The binder covers a loop-rich surface at the N-terminal end of its target, a BspA family leucine-rich repeat surface protein from Vibrio. Aromatic and methionine side chains lie here among backbone groups available for hydrogen bonding.

Target sequence, possibly one domain of the protein: ISAWNMSNAQTVMNMFAGARKFNQNISAWNMSNVNHFGNMFQETLAFNQDISGWDMSSGQNFSGMFQNAYAFNQDISAWNVSSGIYFNNMFKAANAFNQDISSWDVAAAASWYDFNFASSLASENIPAKFR

Starting minibinder, 66 residues: MSDELRAMLEVVAQAHAADGDPFYTVTLIDKDGDSFTVSLDGVDEAAVQRFLDDADRKVAEMEARK

Predicted starting complex, target first:
């Protein structure tokens, strides 16, 4: 790391996992080099900031990113997730999320077990491959 | 470390300190595969500052190896 900042970060795995009160505006963070988002907002009970502008095109692991994220419901349908390989549990028990992400390009996905299990995310709003 | 990384780590540390987790640990890995780990050792402002100071030292050590 020569001048480490978010533009150099490849992983934010578990970064806010379990931060139940967290809800600060992080929309300006540069995520364009991040490959691993696993559990980033797992069990965040209050987080609902608009991160739709994040560049997700390098993301490969989205497993559990919003698992048990009880407040999150921002429109992230425009995220480019075409590099995504792991989607397991991404919205498992996400009690508020129900945005139409059926248009996500998930052709590269290798696993999506429990993608929206026990969540508010309706089956018609997920990619057809994951139904 | 850069002002952006410090601000991000402060947000992360404050989030976990406010949640009452005095042992929160984070590992950051950059695009070159280099990493560091820092831990809270309390839930007050002084613990957040020690967390940030430790991160700053670790980033400087990693930069010196390049």
């Amino acid at each position: 790391i020569s001048a480490w900042n978010m533009s150099n970060a490849q992983t934010v795995m578990n970064m806010f996992a379990g931060a139940r009160k967290f809800n600060q505006n992080i929309s300006a963070w540069n995520m364009s080099n991040v490959n691993h988002f696993g559990n980033m907002f797992q069990e965040t009970l209050a987080f609902n900031q608009d991160i739709s502008g994040w560049d997700m095109s390098s993301g490969q692991n989205f497993s559990g990113m919003f698992q048990n994220a009880y407040a999150f419901n921002q429109d992230i349908s425009a995220w480019n997730v075409s590099s995504g390989i792991y989607f397991n549990n991404m919205f498992k028990a996400a009690n508020a999320f129900n945005q139409d992400i059926s248009s996500w390009d998930v052709a590269a996905a290798a696993s999506w077990y429990d993608f929206n299990f026990a969540s508010s995310l309706a089956s018609e709003n997920i990619p057809a491959k994951f139904r | 470390m850069s002002d952006e990384l410090r601000a991000m780590l402060e947000v992360v540390a404050q989030a976990h300190a406010a949640d009452g987790d005095p042992f929160y640990t984070v590992t950051l890995i950059d695009k070159d595969g280099d990493s560091f780990t820092v831990s809270l050792d309390g839930v007050d402002e002084a613990a957040v500052q020690r967390f940030l100071d430790d991160a700053d030292r670790k980033v400087a050590e990693m930069e010196a190896r390049k």

The binder's first helix lies across target M6, M15, F16, F22 and W29, while its strands and second helix gather around target W4. All structures and outcomes here are predictions, and no binding has been measured. Each design is made from the best so far, called the reference, and its substitutions carry forward only if it ranks higher.

## Design 1: H16R+E63R

Binder H16 hydrogen-bonds to the target's M15 backbone and rests against F16 and A19; binder E63 touches target S2. The design ranks lower. R16 moves to target A17, and R63 finds no lasting partner. Arginine may fit the histidine's niche poorly, though either substitution could be responsible.

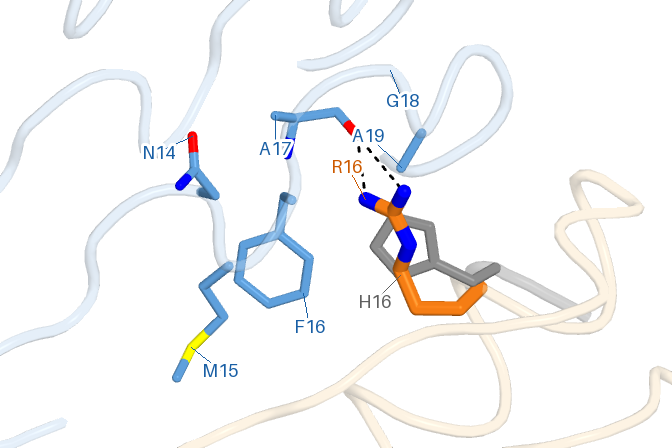
H16R beside target M15, F16, A17 and A19, with the old side chain gray, the new one orange and target residues blue. Each close-up shows one of several predicted models, with close polar atoms joined by dashes; the description keeps to bonds found in a majority of the models.

## Design 2: M8L+D32T

Binder M8 sits against target M6, M15 and W29, while loop residue D32 grazes target Q10. This pair comes out behind in the prediction. L8 keeps those partners, but T32 disengages, and binder S2 and K31 lose hydrogen bonds, perhaps reflecting altered seating.

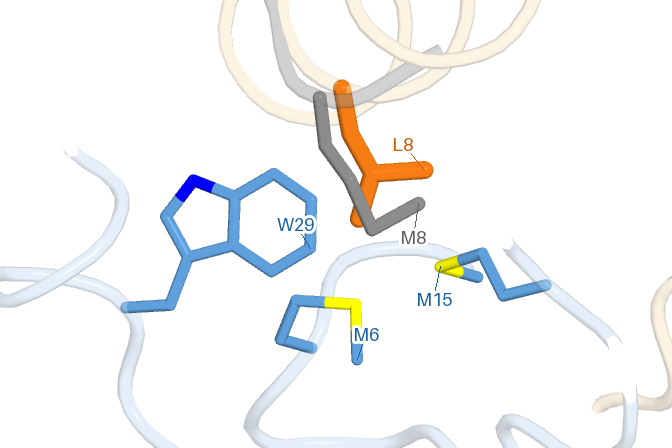
M8L among target M6, M15 and W29.

## Design 3: L28F+D34S

On the binder's strands, L28 leans on target W4 and D34 brushes it. The ranking is essentially unchanged, so the reference stays. Neither replacement holds a contact, and the binder shifts: its S2, L5 and F36 lose contacts with W4, while K31 gains one with target N8. The contacts do not explain the tie.

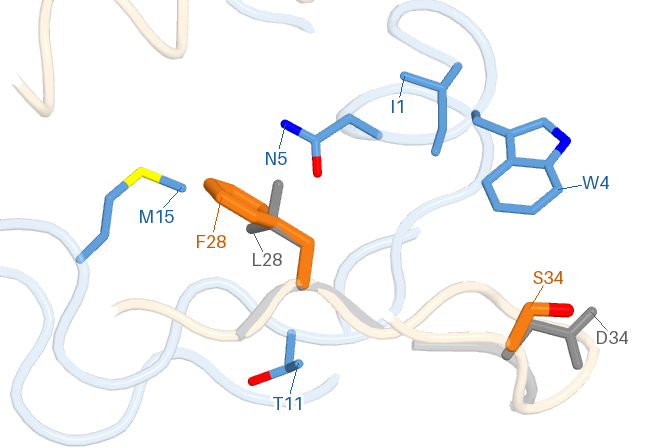
L28F+D34S near target W4, T11 and M15.

## Design 4: A15F+K66Y

Binder A15 nestles against target F16 and F22; the terminal K66 has no stable contact. The result ranks far lower. The binder can no longer be placed reliably, plausibly because phenylalanine crowds an alanine-sized space.

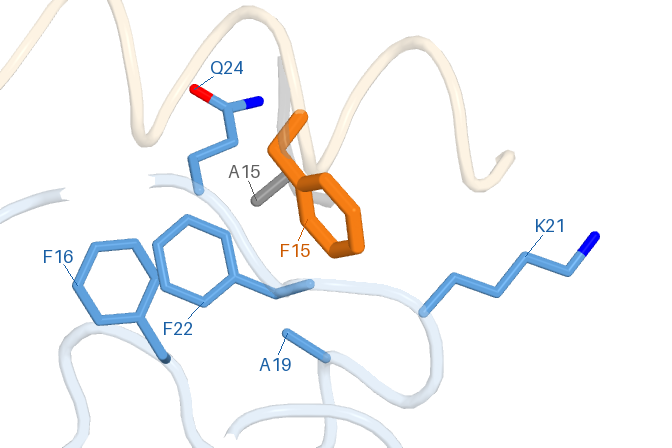
A15F beside target F16 and F22.

## Design 5: V11A+K31F

Binder V11 contacts target F16, F22 and W29, and the backbone of loop residue K31 bonds to target N8 and Q10. The design comes out behind. Both replacements only skim the target, suggesting that alanine underfills the aromatic patch and the loop loses its footing.

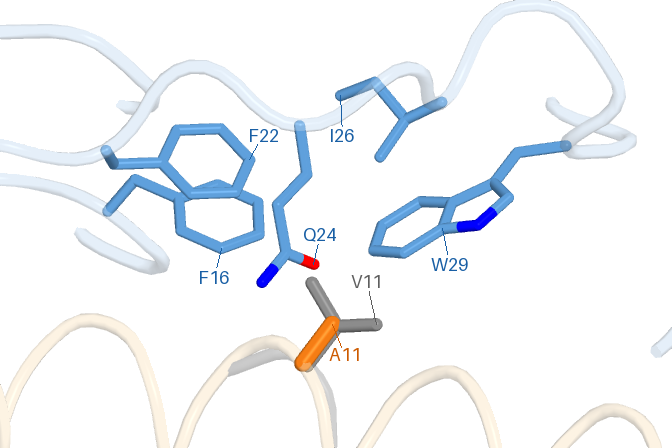
V11A facing target F16, F22 and W29.

## Design 6: A15F+I29L

Binder A15 faces target F16 and F22; strand residue I29 pairs backbones with target Q10 and touches T11. This combination falls far behind, with no dependable binding position. Both designs containing A15F fare alike, which points to its bulk, although it is never tested alone.

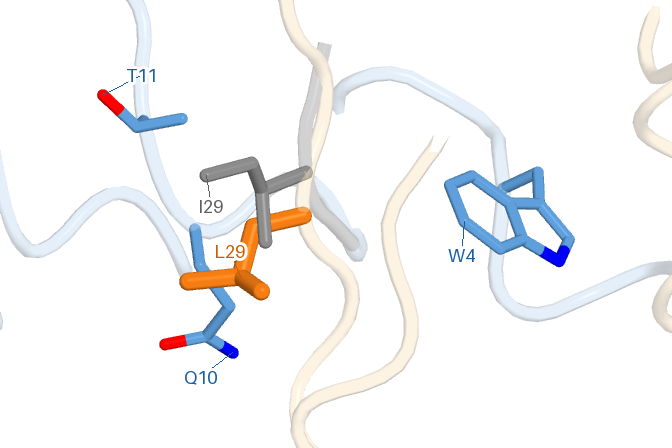
I29L near target W4, Q10 and T11.

## Design 7: Y24F+I29R+E63L

Binder Y24 hydrogen-bonds to the target's M15 backbone, I29 pairs with target Q10, and E63 touches target S2. The design ranks higher and becomes the reference. F24 packs against M15, R29 retains the backbone pairing, and L63 brushes target residues 2 to 4. Binder A18 also gains a hydrogen bond to target K21. Nonpolar contact with methionine may help, but the credit cannot be divided.

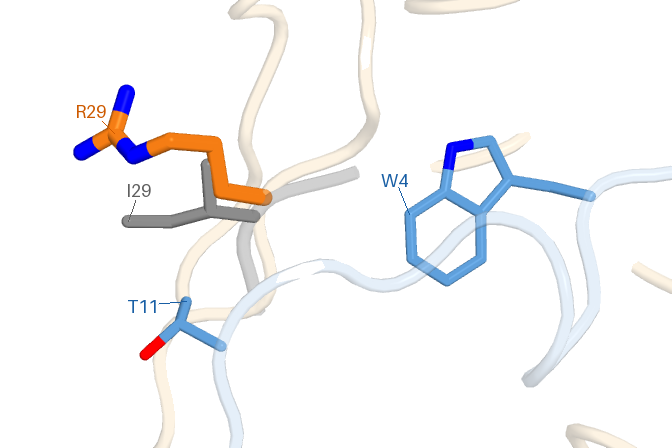
I29R beside target W4 and T11.

## Design 8: E4L+M8Q

In the first helix, E4 grazes target N5, M6 and N30, while M8 rests on target M6 and W29. The pair ranks far lower. No reliable complex emerges, possibly because glutamine's amide is costly to bury against these nonpolar side chains.

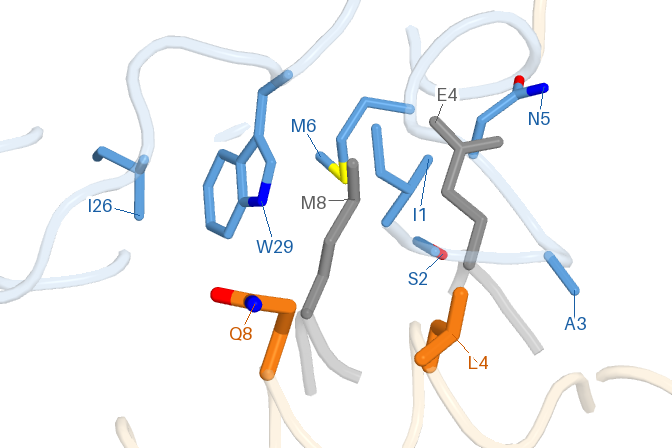
E4L+M8Q near target N5, M6 and W29.

## Design 9: R29I+K31S

Binder R29 and K31 pair backbones with target Q10 and N8, respectively, and K31 also lies against Q10. The prediction puts this design behind. Both positions retain only glancing contacts. Isoleucine supports the pairing in the starting design, so serine or the changed context seems the likelier cause.

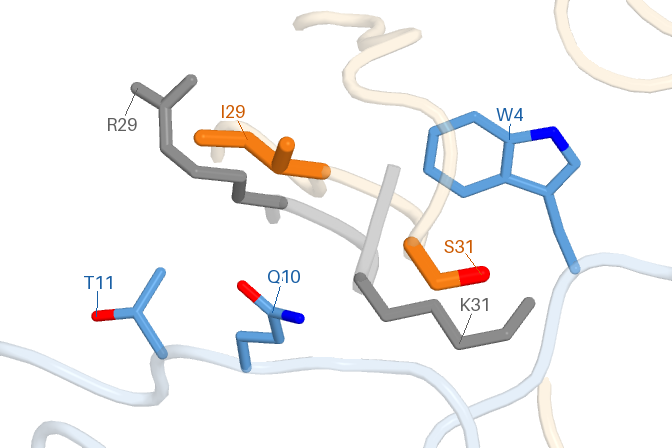
R29I+K31S beside target W4, Q10 and T11.

## Design 10: D30N+L63T

Binder D30 hydrogen-bonds to target W4 and packs against it and N8; binder L63 lightly touches target residues 2 to 4. The design ranks lower. N30 keeps only the W4 packing, and T63 grazes target I1 and S2. Aspartate may be the better hydrogen-bond acceptor here.

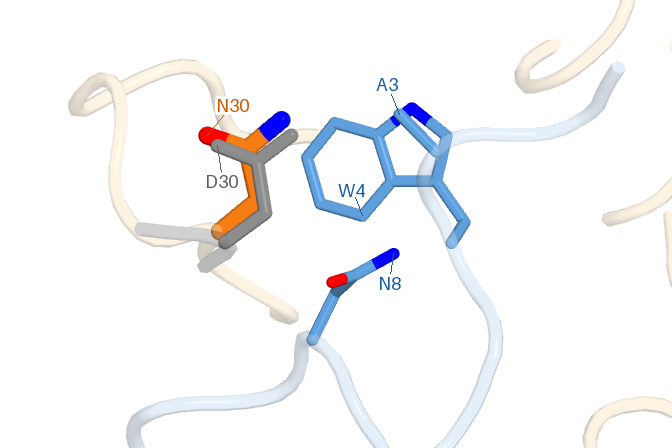
D30N beside target W4 and N8.

## Design 11: V11Q+K31S

Binder V11 meets target F16, F22 and W29, while K31 engages target N8 and Q10. Together the substitutions come out behind. Q11 hydrogen-bonds to target Q24 and W29, and S31 makes only faint contact. The new bonds apparently cannot offset the lost packing and loop contacts.

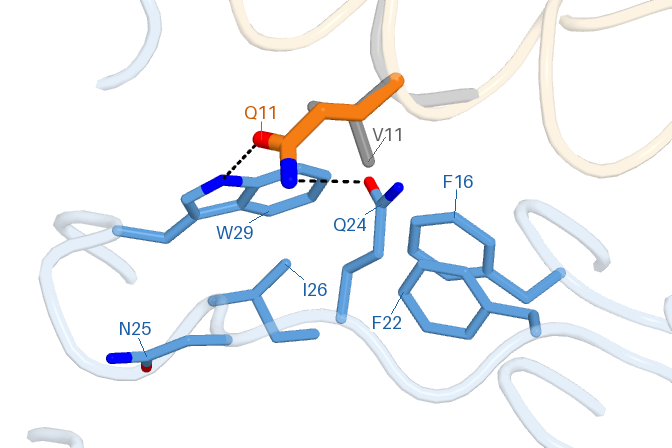
V11Q among target F16, F22, Q24 and W29.

## Design 12: V26L+V43T

On the binder's first strand, V26 just reaches target M15; loop residue V43 has no persistent contact. This design comes out ahead, and both substitutions carry forward. L26 now packs against M15 while T43 remains unengaged, so leucine's extra reach is the likelier explanation.

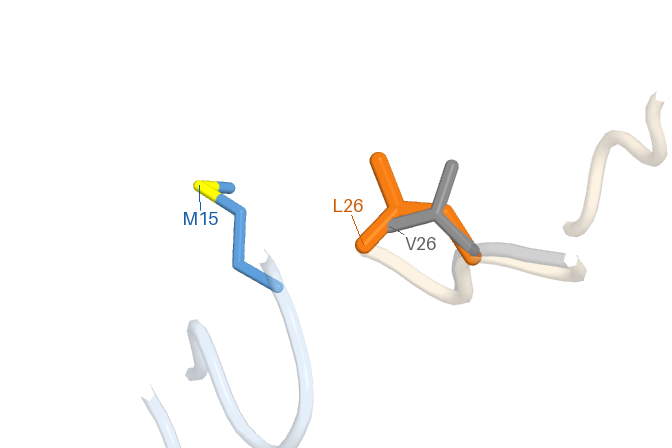
V26L beside target M15.

## Design 13: S2K+K31Y

Binder S2 hydrogen-bonds to the target's W4 backbone and touches N5; binder K31 lies against target Q10. The pair ranks lower. Y31 adds packing and hydrogen bonds with target N33 and N35, but K2 disengages. Losing serine's short-range bonding may outweigh those gains.

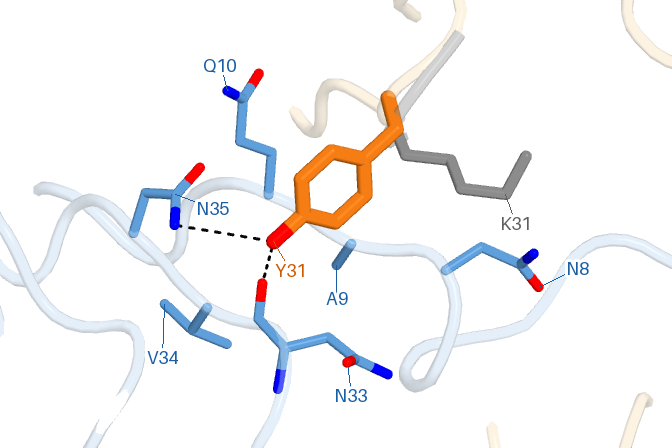
K31Y near target Q10, N33 and N35.

## Design 14: D19S+D21N

Binder D19 touches target A19 and forms a salt bridge and hydrogen bond with target R20; loop residue D21 has no regular partner. Ranking higher, this design becomes the reference. S19 gives up the salt bridge but bonds to the backbone of target R20 and K21, and N21 bonds to that of target G18. Neutral hydrogen-bond donors probably suit these backbone carbonyls better than aspartates do.

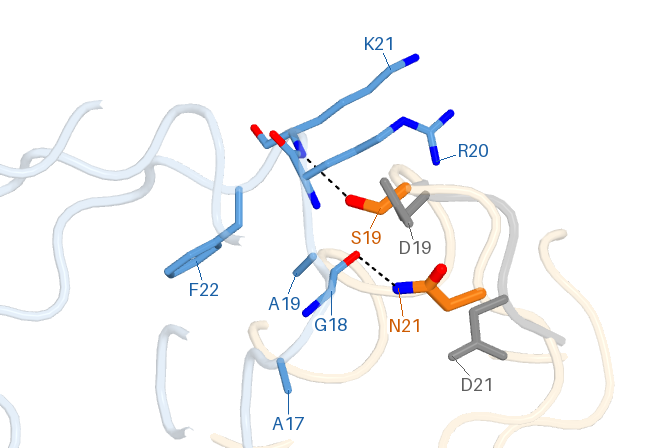
D19S+D21N along target G18, A19, R20 and K21.

## Design 15: M8I+F24L

Binder M8 contacts target M6 and W29, and F24 covers target M15. The design comes out far behind. I8 keeps its partners, but L24 loses M15, and binder H16 and L63 shed some packing. Leucine may lack the ring's reach, and branched isoleucine may reseat the helix.

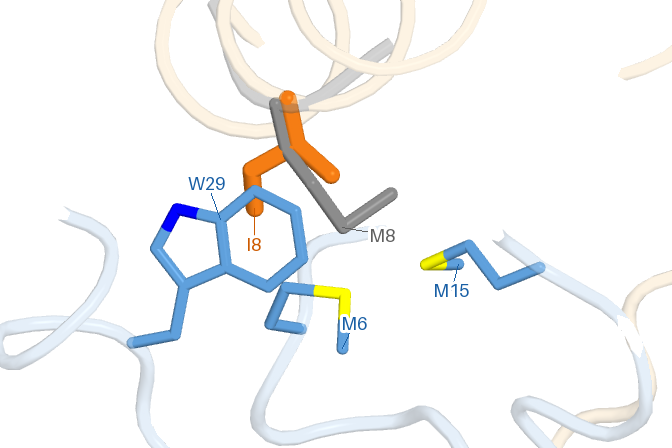
M8I among target M6, M15 and W29.

## Design 16: E4S+D30W

Binder E4 brushes target N5, while D30 engages target W4 and N8. This variant ranks lower. S4 still brushes N5, whereas W30 lies against target N8 and A9 without bonding to W4. Binder F36 also loses W4, suggesting that the bulky ring disrupts this site.

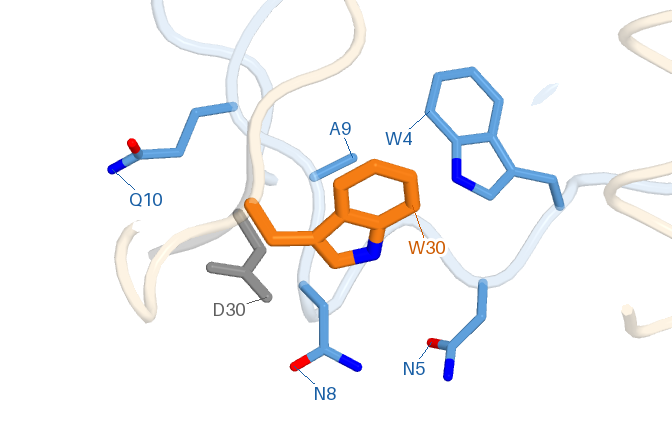
D30W near target W4, N8 and A9.

## Design 17: M62F+L63N

In the binder's second helix, M62 touches target W4, and L63 touches target A3 and W4. The pair ranks far lower. Neither replacement stays in contact, and binder D30 and F36 lose interactions with W4. A rigid ring and a polar amide may together undo the tryptophan's enclosure.

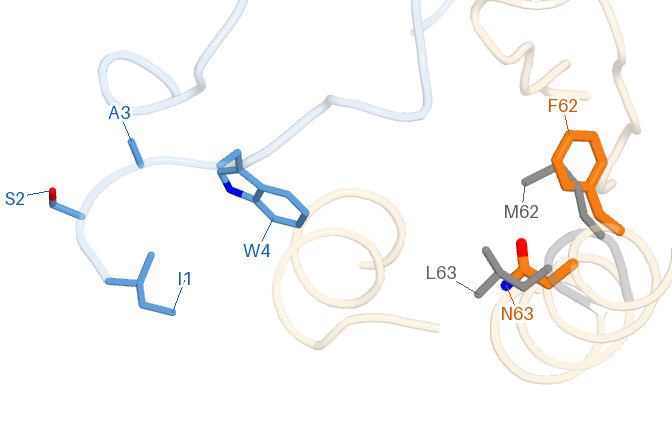
M62F+L63N beside target A3 and W4.

## What the target wants

Design 14 is the overall best and ranks far higher than the start, with a confidently predicted interface. It carries D19S+D21N+Y24F+V26L+I29R+V43T+E63L.

Final sequence: MSDELRAMLEVVAQAHAASGNPFFTLTLRDKDGDSFTVSLDGTDEAAVQRFLDDADRKVAEMLARK

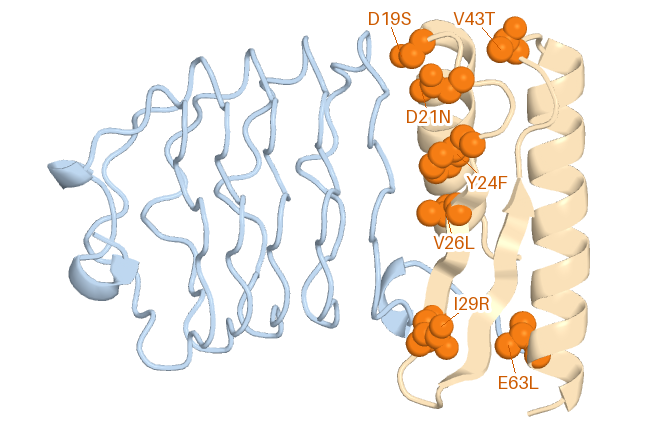
The final complex, with the target pale blue, the binder pale orange and side chains changed from the start as orange spheres.

Because substitutions come in groups, preferences at single positions remain inferences. Along the binder's first helix, the predictions favor closely fitted nonpolar residues, M8, V11, V12 and a small A15, against the target's methionines and aromatic rings. They also favor binder F24 and L26 over target M15, and binder L5, L28, F36, M62 and L63 around target W4.

Polar contacts appear best supplied by binder S2, H16, S19 and N21 bonding to the target backbone, D30 bonding to target W4, and R29 and K31 meeting target Q10. The predictions discourage bulk at binder positions 15 and 30, shrinking 11 or 24, replacing M8, and polar side chains at 11 or 63.